# Side-chain substitutions in a minibinder against a putative phosphoglycerate mutase

The target is a putative phosphoglycerate mutase from Actinomycetes. Its binding site consists mostly of loops, with a few helical residues, and mixes charged groups with hydrophobic patches.

Target sequence: MTRPVASTDAIDAKAPTSTEVGAFVIVRHGQTEWSASGRHTGVTDIPLTPEGERQAASLRGALTQFDFGYTSASPRRRAWRTADLAGIADPQIDPDLAEWDYGTYEGMTREEIRRARPDWTIWTGTPVGGESAEEVEARARRVIERLLPTLRAGKDAIVFTHGHFSRVLATVWLALPTTAGVHLLLDPATVSILTEDRGDRVVARWNSPSAEARAATD

Starting sequence of the 66-residue minibinder: SALSYLKASLETLTTAAKRYAELVKINAPEAEKERAKNILKMQIGMFGEALEIYIEAVENGDDTDD

Structure prediction before any mutation:
Amino acid sequence: MTRPVASTDAIDAKAPTSTEVGAFVIVRHGQTEWSASGRHTGVTDIPLTPEGERQAASLRGALTQFDFGYTSASPRRRAWRTADLAGIADPQIDPDLAEWDYGTYEGMTREEIRRARPDWTIWTGTPVGGESAEEVEARARRVIERLLPTLRAGKDAIVFTHGHFSRVLATVWLALPTTAGVHLLLDPATVSILTEDRGDRVVARWNSPSAEARAATD
Amino acid sequence: SALSYLKASLETLTTAAKRYAELVKINAPEAEKERAKNILKMQIGMFGEALEIYIEAVENGDDTDD
């Protein structure tokens, strides 16, 4: 069974064959003041900027092609507000979708952190009072376990979450080391799609802007 | 739902409060305490907004259950 492909600018999910798995759709929330200024935003709740709200609203058209049986969002306002603006009503709030807890680095830029620890990255250096890579990986596994039955039933799942956590979801999905997340770039208000293709777990799309966002800029 | 969003905002406020209190208890560097205090103050405003949204939902007869 093949799902219709939208216009050439639209997000495309590979439709399942006779035993196929639905699409696991991941949305990084829209822009906030801290994402725009490069400040680590974990447990702190910060609203979307006006541009972040426009970005989130632009997702509506791209998401209509899916048949969601599982909708969930991080407890942070920036994430569930993105879901609301993108036309996904009343997602289940899932604490496991929260961003990496940066501990004492919360609110700091990379530059500020690197004055004390010049080679620091989130992938190799657990922040004091924050989460280790192993703890974030464990949360990502739980999220996948909760939505996997929906995907196996041929329905789609969507989660609204954060930059670092989305990259960990992808590494866990692909059975890669969590540190491989350093190689995945992810912009605000983008859509990524994980699925299975002939029994293999794959990334069907990564870091895709919406077709409506592209059309609006023409 | 509005109640789910209010609960999430309350959890965020509580986390910020606990983090600040722990830094004071261990006599952490002044910069760390000041940053945590400013974050906590921001969360008070965010919770207030979540509460206003919840109140409005209740007054309008909206479904506010989880």
């Amino acid at each position: 069974m093949t799902r219709p492909v939208a216009s050439t600018d639209a997000i495309d999910a590979k439709a399942p064959t006779s035993t196929e798995v639905g699409a696991f759709v991941i949305v990084r929330h829209g822009q906030t003041e801290w994402s725009a200024s490069g400040r680590h935003t974990g447990v702190t709740d910060i609203p979307l900027t006006p541009e972040g709200e426009r970005q989130a609203a632009s997702l509506r058209g791209a998401l209509t092609q899916f048949d969601f049986g599982y909708t969930s969002a991080s407890p942070r306002r920036r994430a569930w507000r993105t879901a609301d603006l993108a036309g996904i009503a009343d997602p289940q709030i899932d604490p496991d979708l929260a961003e990496w807890d940066y501990g004492t680095y919360e609110g700091m830029t990379r530059e500020e952190i690197r004055r004390a620890r010049p080679d620091w990255t989130i992938w190799t250096g657990t922040p004091v009072g924050g989460e280790s890579a192993e703890e974030v990986e464990a949360r990502a596994r739980r999220v996948i376990e909760r939505l996997l039955p929906t995907l196996r039933a041929g329905k789609d799942a969507i989660v609204f979450t954060h930059g670092h956590f989305s990259r960990v979801l992808a590494t866990v999905w692909l059975a890669l080391p969590t540190t491989a997340g350093v190689h995945l770039l992810l912009d605000p208000a983008t859509v990524s799609i994980l699925t299975e293709d002939r029994g293999d777990r794959v990334v069907a799309r990564w870091n895709s802007p919406s077709a409506e966002a592209r059309a609006a800029t023409d | 739902s509005a109640l789910s969003y209010l609960k999430a905002s309350l959890e965020t406020l509580t986390t910020a409060a606990k983090r600040y209190a722990e830094l004071v208890k261990i006599n952490a560097p002044e910069a760390e305490k000041e940053r945590a205090k400013n974050i906590l103050k921001m969360q008070i405003g965010m919770f207030g907004e979540a509460l206003e949204i919840y109140i409005e939902a209740v007054e309008n007869g909206d479904d506010t259950d989880d």

The site includes the target loop from V43 to P47, along with P75, R76, R77 and the tryptophans W34 and W80. It extends to the target stretches D90 to I93 and D101 to M108. The binder presents two helices to this surface.

All structures and binding effects described here are predicted by computation, and none is measured. Each variant is made from the best design so far, called the parent, and is compared with it. Substitutions always refer to the binder.

## 1. T12K

In helix 1 of the binder, T12 rests against target D45 and forms a hydrogen bond with target R76. With lysine here, the variant ranks far worse, and no reliable bound arrangement emerges. Although lysine could in principle pair with the aspartate, it is probably too long for this space and may bring a positive charge close to the arginine.

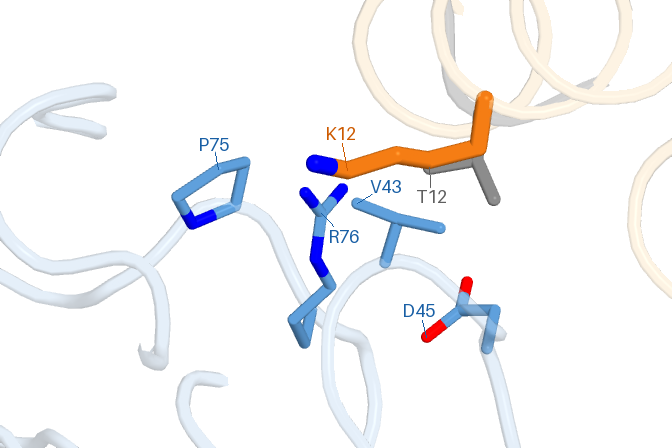
T12K laid onto the parent's pose, with the old side chain in gray, the new one in orange, and target V43, D45, P75 and R76 in blue. In every panel, a dashed line is a polar contact in that particular model; the description keeps to bonds found in a majority of the models.

## 2. Y5W

Binder Y5, also in helix 1, lies against target W80 and I93. When it becomes tryptophan, the modelled interaction gets weaker. The larger ring still meets target W80 but touches R77 in place of I93, which suggests that tyrosine is better shaped to span the hydrophobic patch.

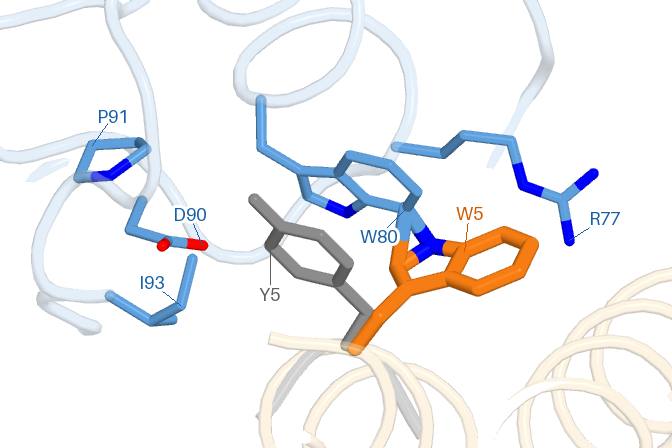
Y5W with target R77, W80, D90, P91 and I93.

## 3. M46I

M46 in binder helix 2 nestles among target D45, I46, P47 and R77, and makes a backbone hydrogen bond to that arginine. The isoleucine variant ranks far worse and cannot be placed on the target with confidence. Both side chains are hydrophobic, so shape is the likely cause. Methionine is long and flexible, whereas isoleucine branches near the backbone and has less reach.

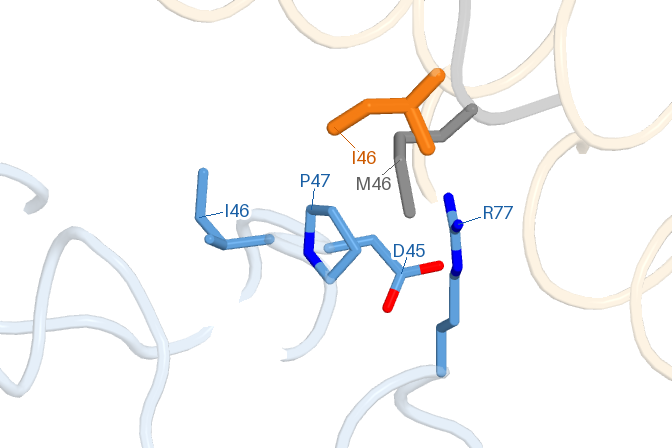
Binder substitution M46I with target D45, I46, P47 and R77.

## 4. R19W

This substitution puts tryptophan in place of binder R19, a helix 1 residue that forms a salt bridge with target D101. The modelled interaction gets much weaker, and the binding geometry becomes uncertain. Loss of the charge pair is a plausible reason, although this variant alone cannot separate that from the bulk of the ring.

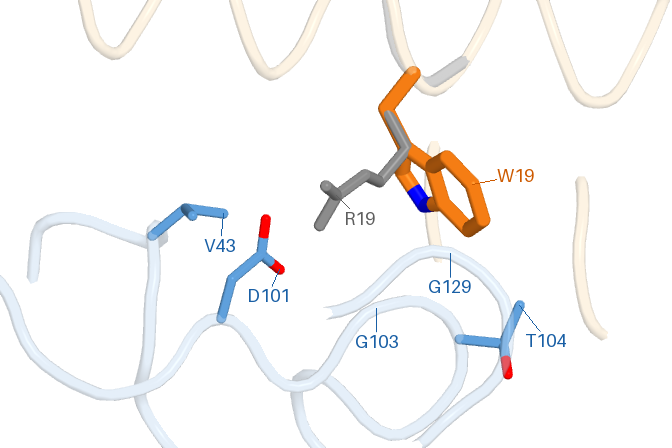
R19W laid onto the parent's pose, with target V43, D101, G103, T104 and G129.

## 5. I39Q

Binder I39, in helix 2, sits against target W34, T44 and E106. Glutamine at this position ranks far worse, leaving no dependable model of the complex. Its polar amide is probably a poor replacement for a hydrocarbon side chain beside the target's tryptophan.

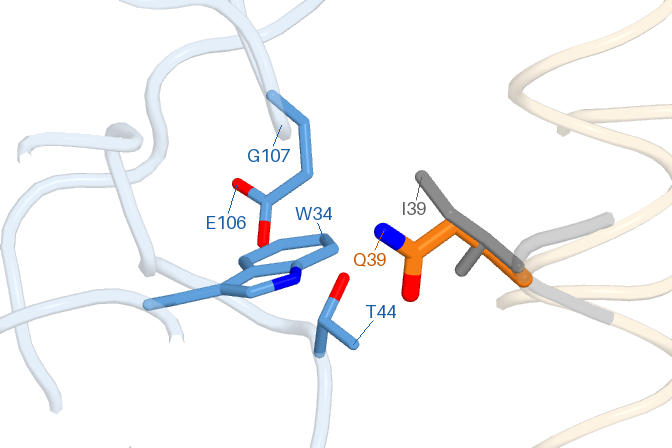
I39Q laid onto the parent's pose, with target W34, T44, E106 and G107.

## 6. R35Y

From helix 2, binder R35 hydrogen-bonds to the backbone of target T104 and E106 and leans on M108. Changing it to tyrosine makes the modelled interaction much weaker, with no well-defined placement of the binder. Arginine can offer several hydrogen bond donors to a loop's carbonyls, an arrangement that a rigid ring with a single hydroxyl probably cannot reproduce.

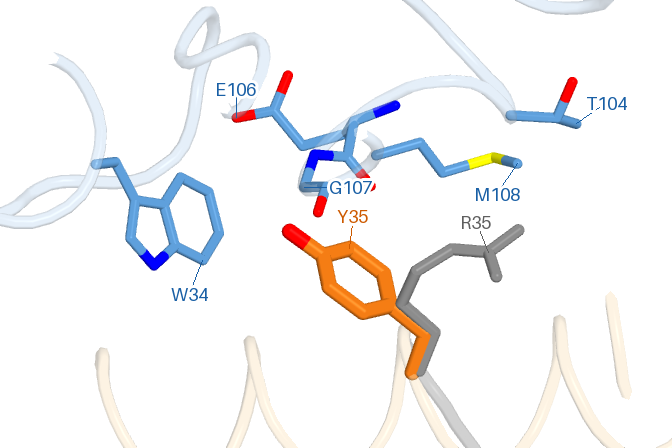
R35Y laid onto the parent's pose, with target W34, T104, E106, G107 and M108.

## 7. S4K

The parent is still the starting design, in which S4, early in helix 1, only grazes target I93. With lysine here, the variant ranks better. The new side chain lies along target D90 and I93, forms a salt bridge with D90, and hydrogen-bonds to the backbone of D90 and P91. Its length and charge appear to engage a loop that serine hardly reaches. S4K is carried forward.

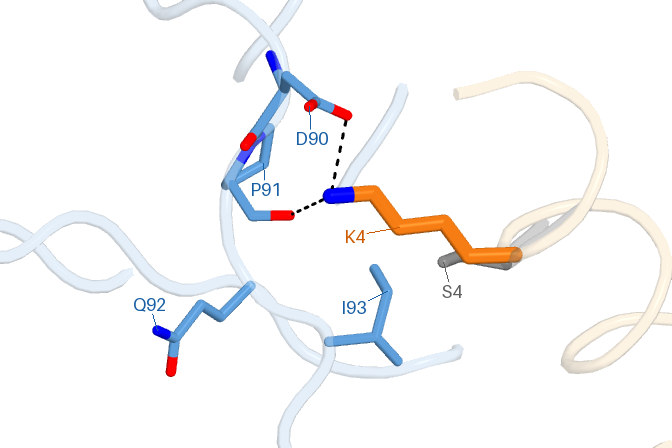
S4K with target D90, P91, Q92 and I93.

## 8. E32R

Binder E32, in helix 2, contacts target T104, and arginine reverses its charge. The variant ranks far worse than the parent.

The new arginine makes only glancing contact with target T104. Binder R35 gains a salt bridge with target E112 but also comes near the like charge of target R39. Farther away, binder K4 loses its salt bridge with target D90 and its hydrogen bond to P91, and binder S1 loses a backbone hydrogen bond to target D90. Such scattered changes suggest that the whole binder shifts.

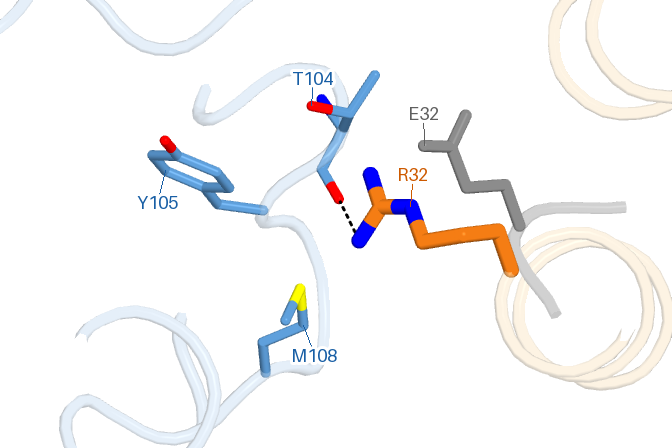
E32R with target T104, Y105 and M108.

## 9. K4Y

Tyrosine now replaces binder K4, which engages target D90, P91 and I93. The modelled interaction gets much weaker. The ring keeps the contact with target I93, but the salt bridge and hydrogen bonds disappear. Binder S1, A8 and T12 also lose contacts with target D90, P75 and D45, respectively. Taken with the serine comparison, this suggests that the charged tip of lysine helps seat helix 1 in a way that size alone does not.

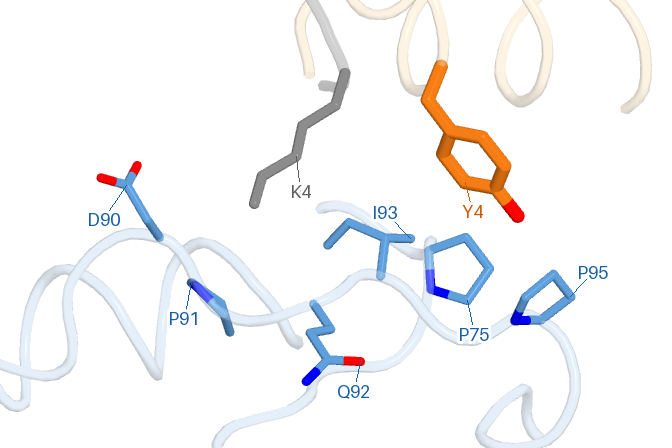
K4Y with target P75, D90, P91, Q92, I93 and P95.

## 10. L23A+A50M

Binder L23, in helix 1, has no lasting contact with the target, while binder A50, in helix 2, just brushes target R77. With alanine at 23 and methionine at 50, the modelled interaction gets stronger.

Position 23 still makes no consistent contact, but M50 reaches target W80. Methionine often sits well against aromatic rings, so this contact may contribute. Neither substitution is tested alone, however, and the gain belongs to the pair. Both join S4K in the parent.

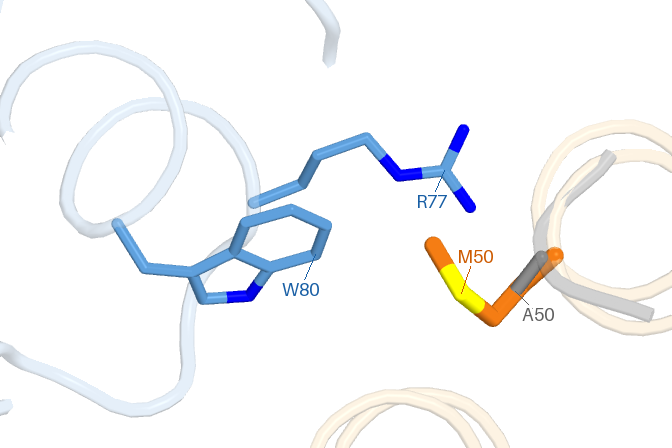
A50M with target R77 and W80.

## 11. R19A

In the current parent, binder R19 touches target V43 as well as pairing with D101. Trimmed to alanine, it gives a variant that ranks far worse and has no trustworthy bound structure. Since a small replacement fares poorly just as the bulky tryptophan does, the likely common cause is the loss of arginine's long, positively charged side chain.

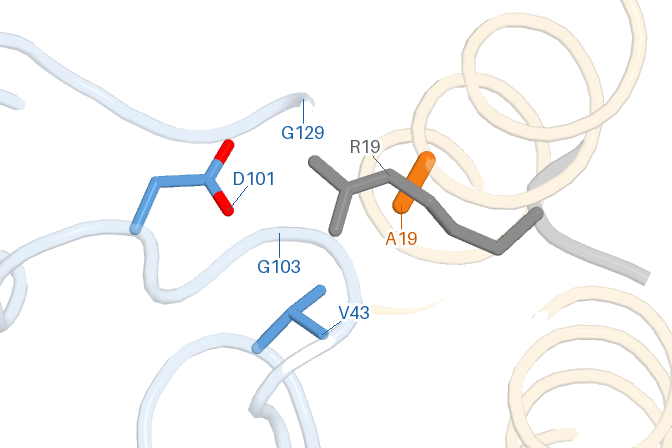
R19A with target V43, D101, G103 and G129.

## 12. E49D

Binder E49, in helix 2, forms a salt bridge with target R77. Aspartate keeps the charge on a side chain one methylene shorter. The modelled interaction gets weaker, and D49 scarcely reaches the arginine. The negative charge seems to need the length of glutamate to be useful here.

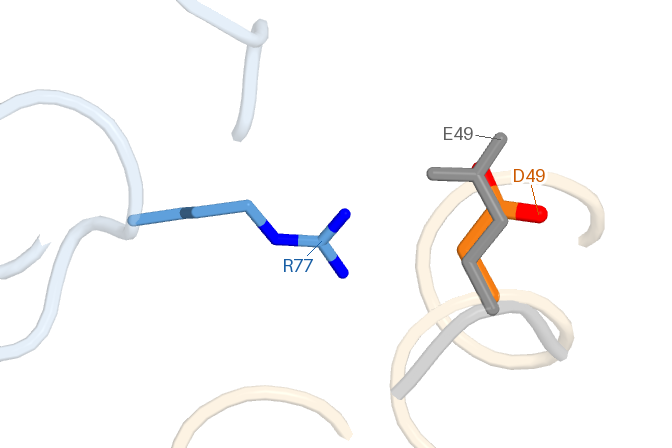
E49D with target R77.

## 13. M50F

Phenylalanine takes the place of binder M50, which lies against target W80. This variant ranks far worse. The ring contacts both target R77 and W80, but binder Q43 loses its contact with target T44, and binder M46 loses its backbone hydrogen bond to target R77. A rigid ring may fit here only by displacing its neighbors, whereas methionine can bend to suit the space.

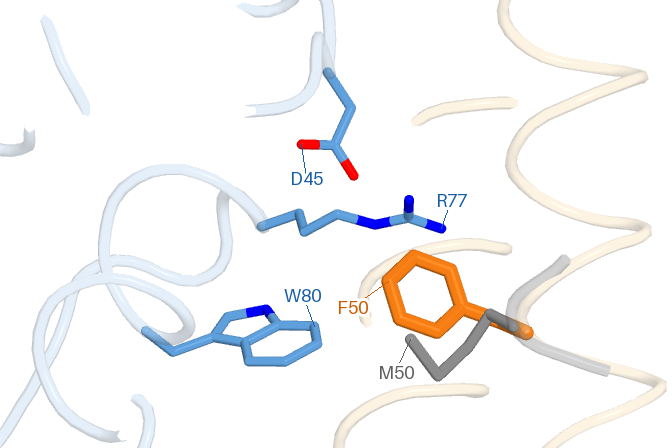
M50F with target D45, R77 and W80.

## 14. E32L

Binder E32, next to target T104, is changed to the hydrophobic leucine. The ranking is essentially unchanged, and the parent keeps glutamate. Leucine contacts target T104 too, so a negative charge appears unnecessary. The E32R outcome therefore probably reflects the charge or length that arginine adds, more than the removal of glutamate.

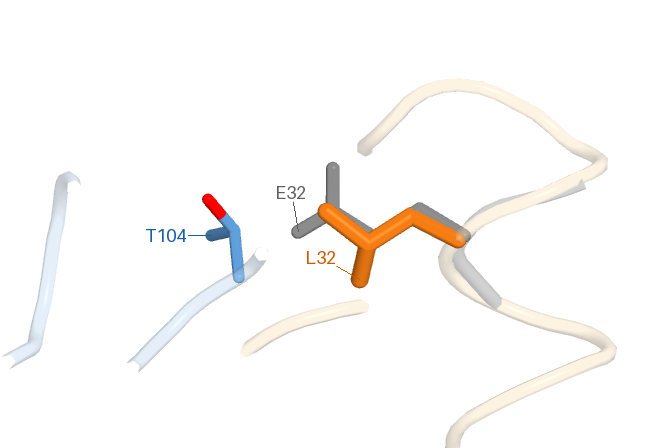
E32L with target T104.

## 15. T12P

Proline replaces binder T12, removing the hydroxyl from a residue that touches target D45 and hydrogen-bonds to R76. The variant ranks better.

P12 fits against both target residues. Nearby, binder A8 gains a backbone hydrogen bond to target R76, and binder E11 gains a salt bridge with that arginine and a contact with target V43. Binder E32 loses its contact with target T104.

Proline usually disturbs a helix because it lacks a backbone NH. Here its compact ring may suit a space too tight for lysine and let helix 1 settle more favorably against the target. T12P is carried forward.

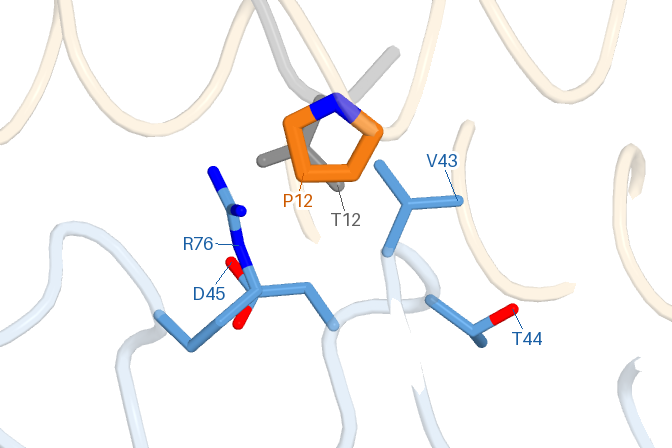
T12P with target V43, T44, D45 and R76.

## 16. R35Q

In this parent, binder R35 hydrogen-bonds to the backbone of target T104 and E106 and runs alongside G107 and M108. With glutamine, the modelled interaction gets weaker. Q35 only skims target E106 and G107. Glutamine can donate hydrogen bonds, but like tyrosine it seems to lack the combination of reach, charge and donor geometry that suits this loop.

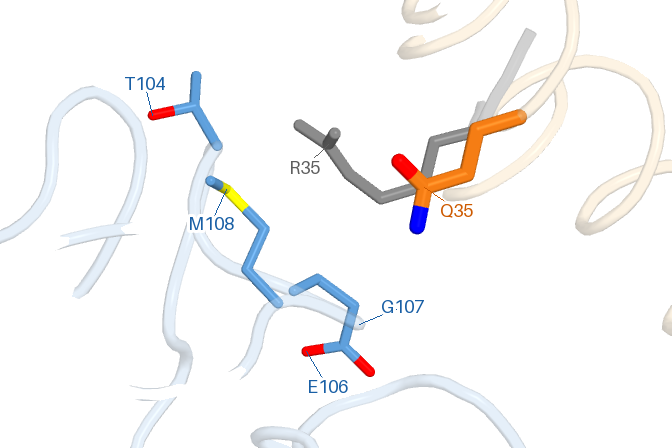
R35Q with target T104, E106, G107 and M108.

## 17. I39N

Asparagine is substituted for binder I39, which still contacts target W34, T44 and E106. The result ranks worse than the parent.

N39 keeps only faint contact with target W34 and T44. Binder R19 gains a salt bridge with target E106, but binder R35 loses its hydrogen bond to that residue's backbone and its contacts with target G107 and M108. As with glutamine, a polar amide appears unable to supply the hydrophobic contact of isoleucine.

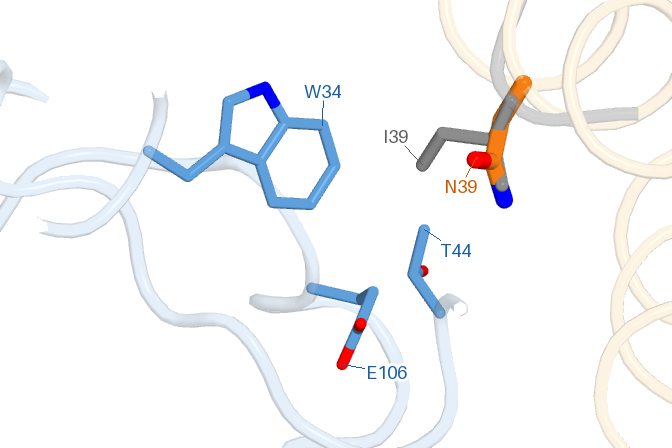
I39N with target W34, T44 and E106.

## The final design

The best design overall is variant 15, which carries S4K+T12P+L23A+A50M. It ranks far better than the starting design, and its interface is predicted with confidence.

Final sequence: SALKYLKASLEPLTTAAKRYAEAVKINAPEAEKERAKNILKMQIGMFGEMLEIYIEAVENGDDTDD

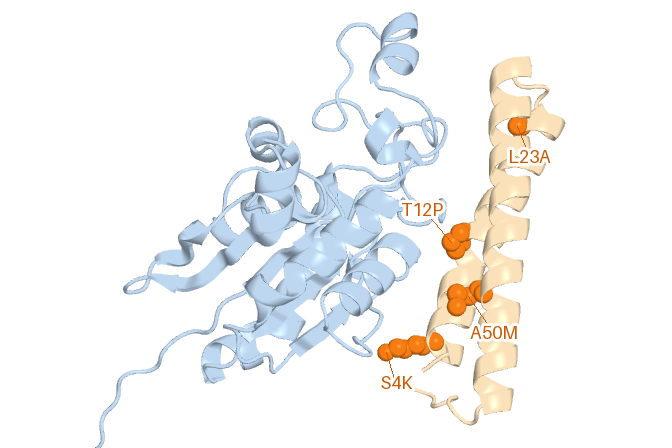
The whole final complex, with the target in pale blue, the binder in pale orange, and the side chains that differ from the start as orange spheres.

## What this target wants from a binder

On helix 1, the predictions favor long, positive side chains facing the target's aspartates: lysine at 4 for D90 and arginine at 19 for D101. They prefer tyrosine to tryptophan at 5, against target W80 and I93, and a compact proline at 12, against target D45 and R76.

On helix 2, they favor arginine at 35 for the backbone of target T104 and E106, hydrophobic isoleucine at 39 beside target W34, and glutamate at 49 to reach target R77. Flexible methionine suits position 46, against target D45 to P47, and position 50, against target W80, although its advantage over alanine at 50 is seen only together with L23A. Binder A8, E11, T15, M42 and Q43 also line the modelled interface, but their preferences are untested.

The predictions argue against lysine at 12, arginine at 32, polar amides at 39, a branched isoleucine at 46, and the aromatic replacements tried at 4, 19, 35 and 50. They also disfavor shortening the side chains at 19, 35 and 49. Keeping a residue's charge or hydrophobic character is not always enough, because the favored side chains also have the length and shape to meet their partners.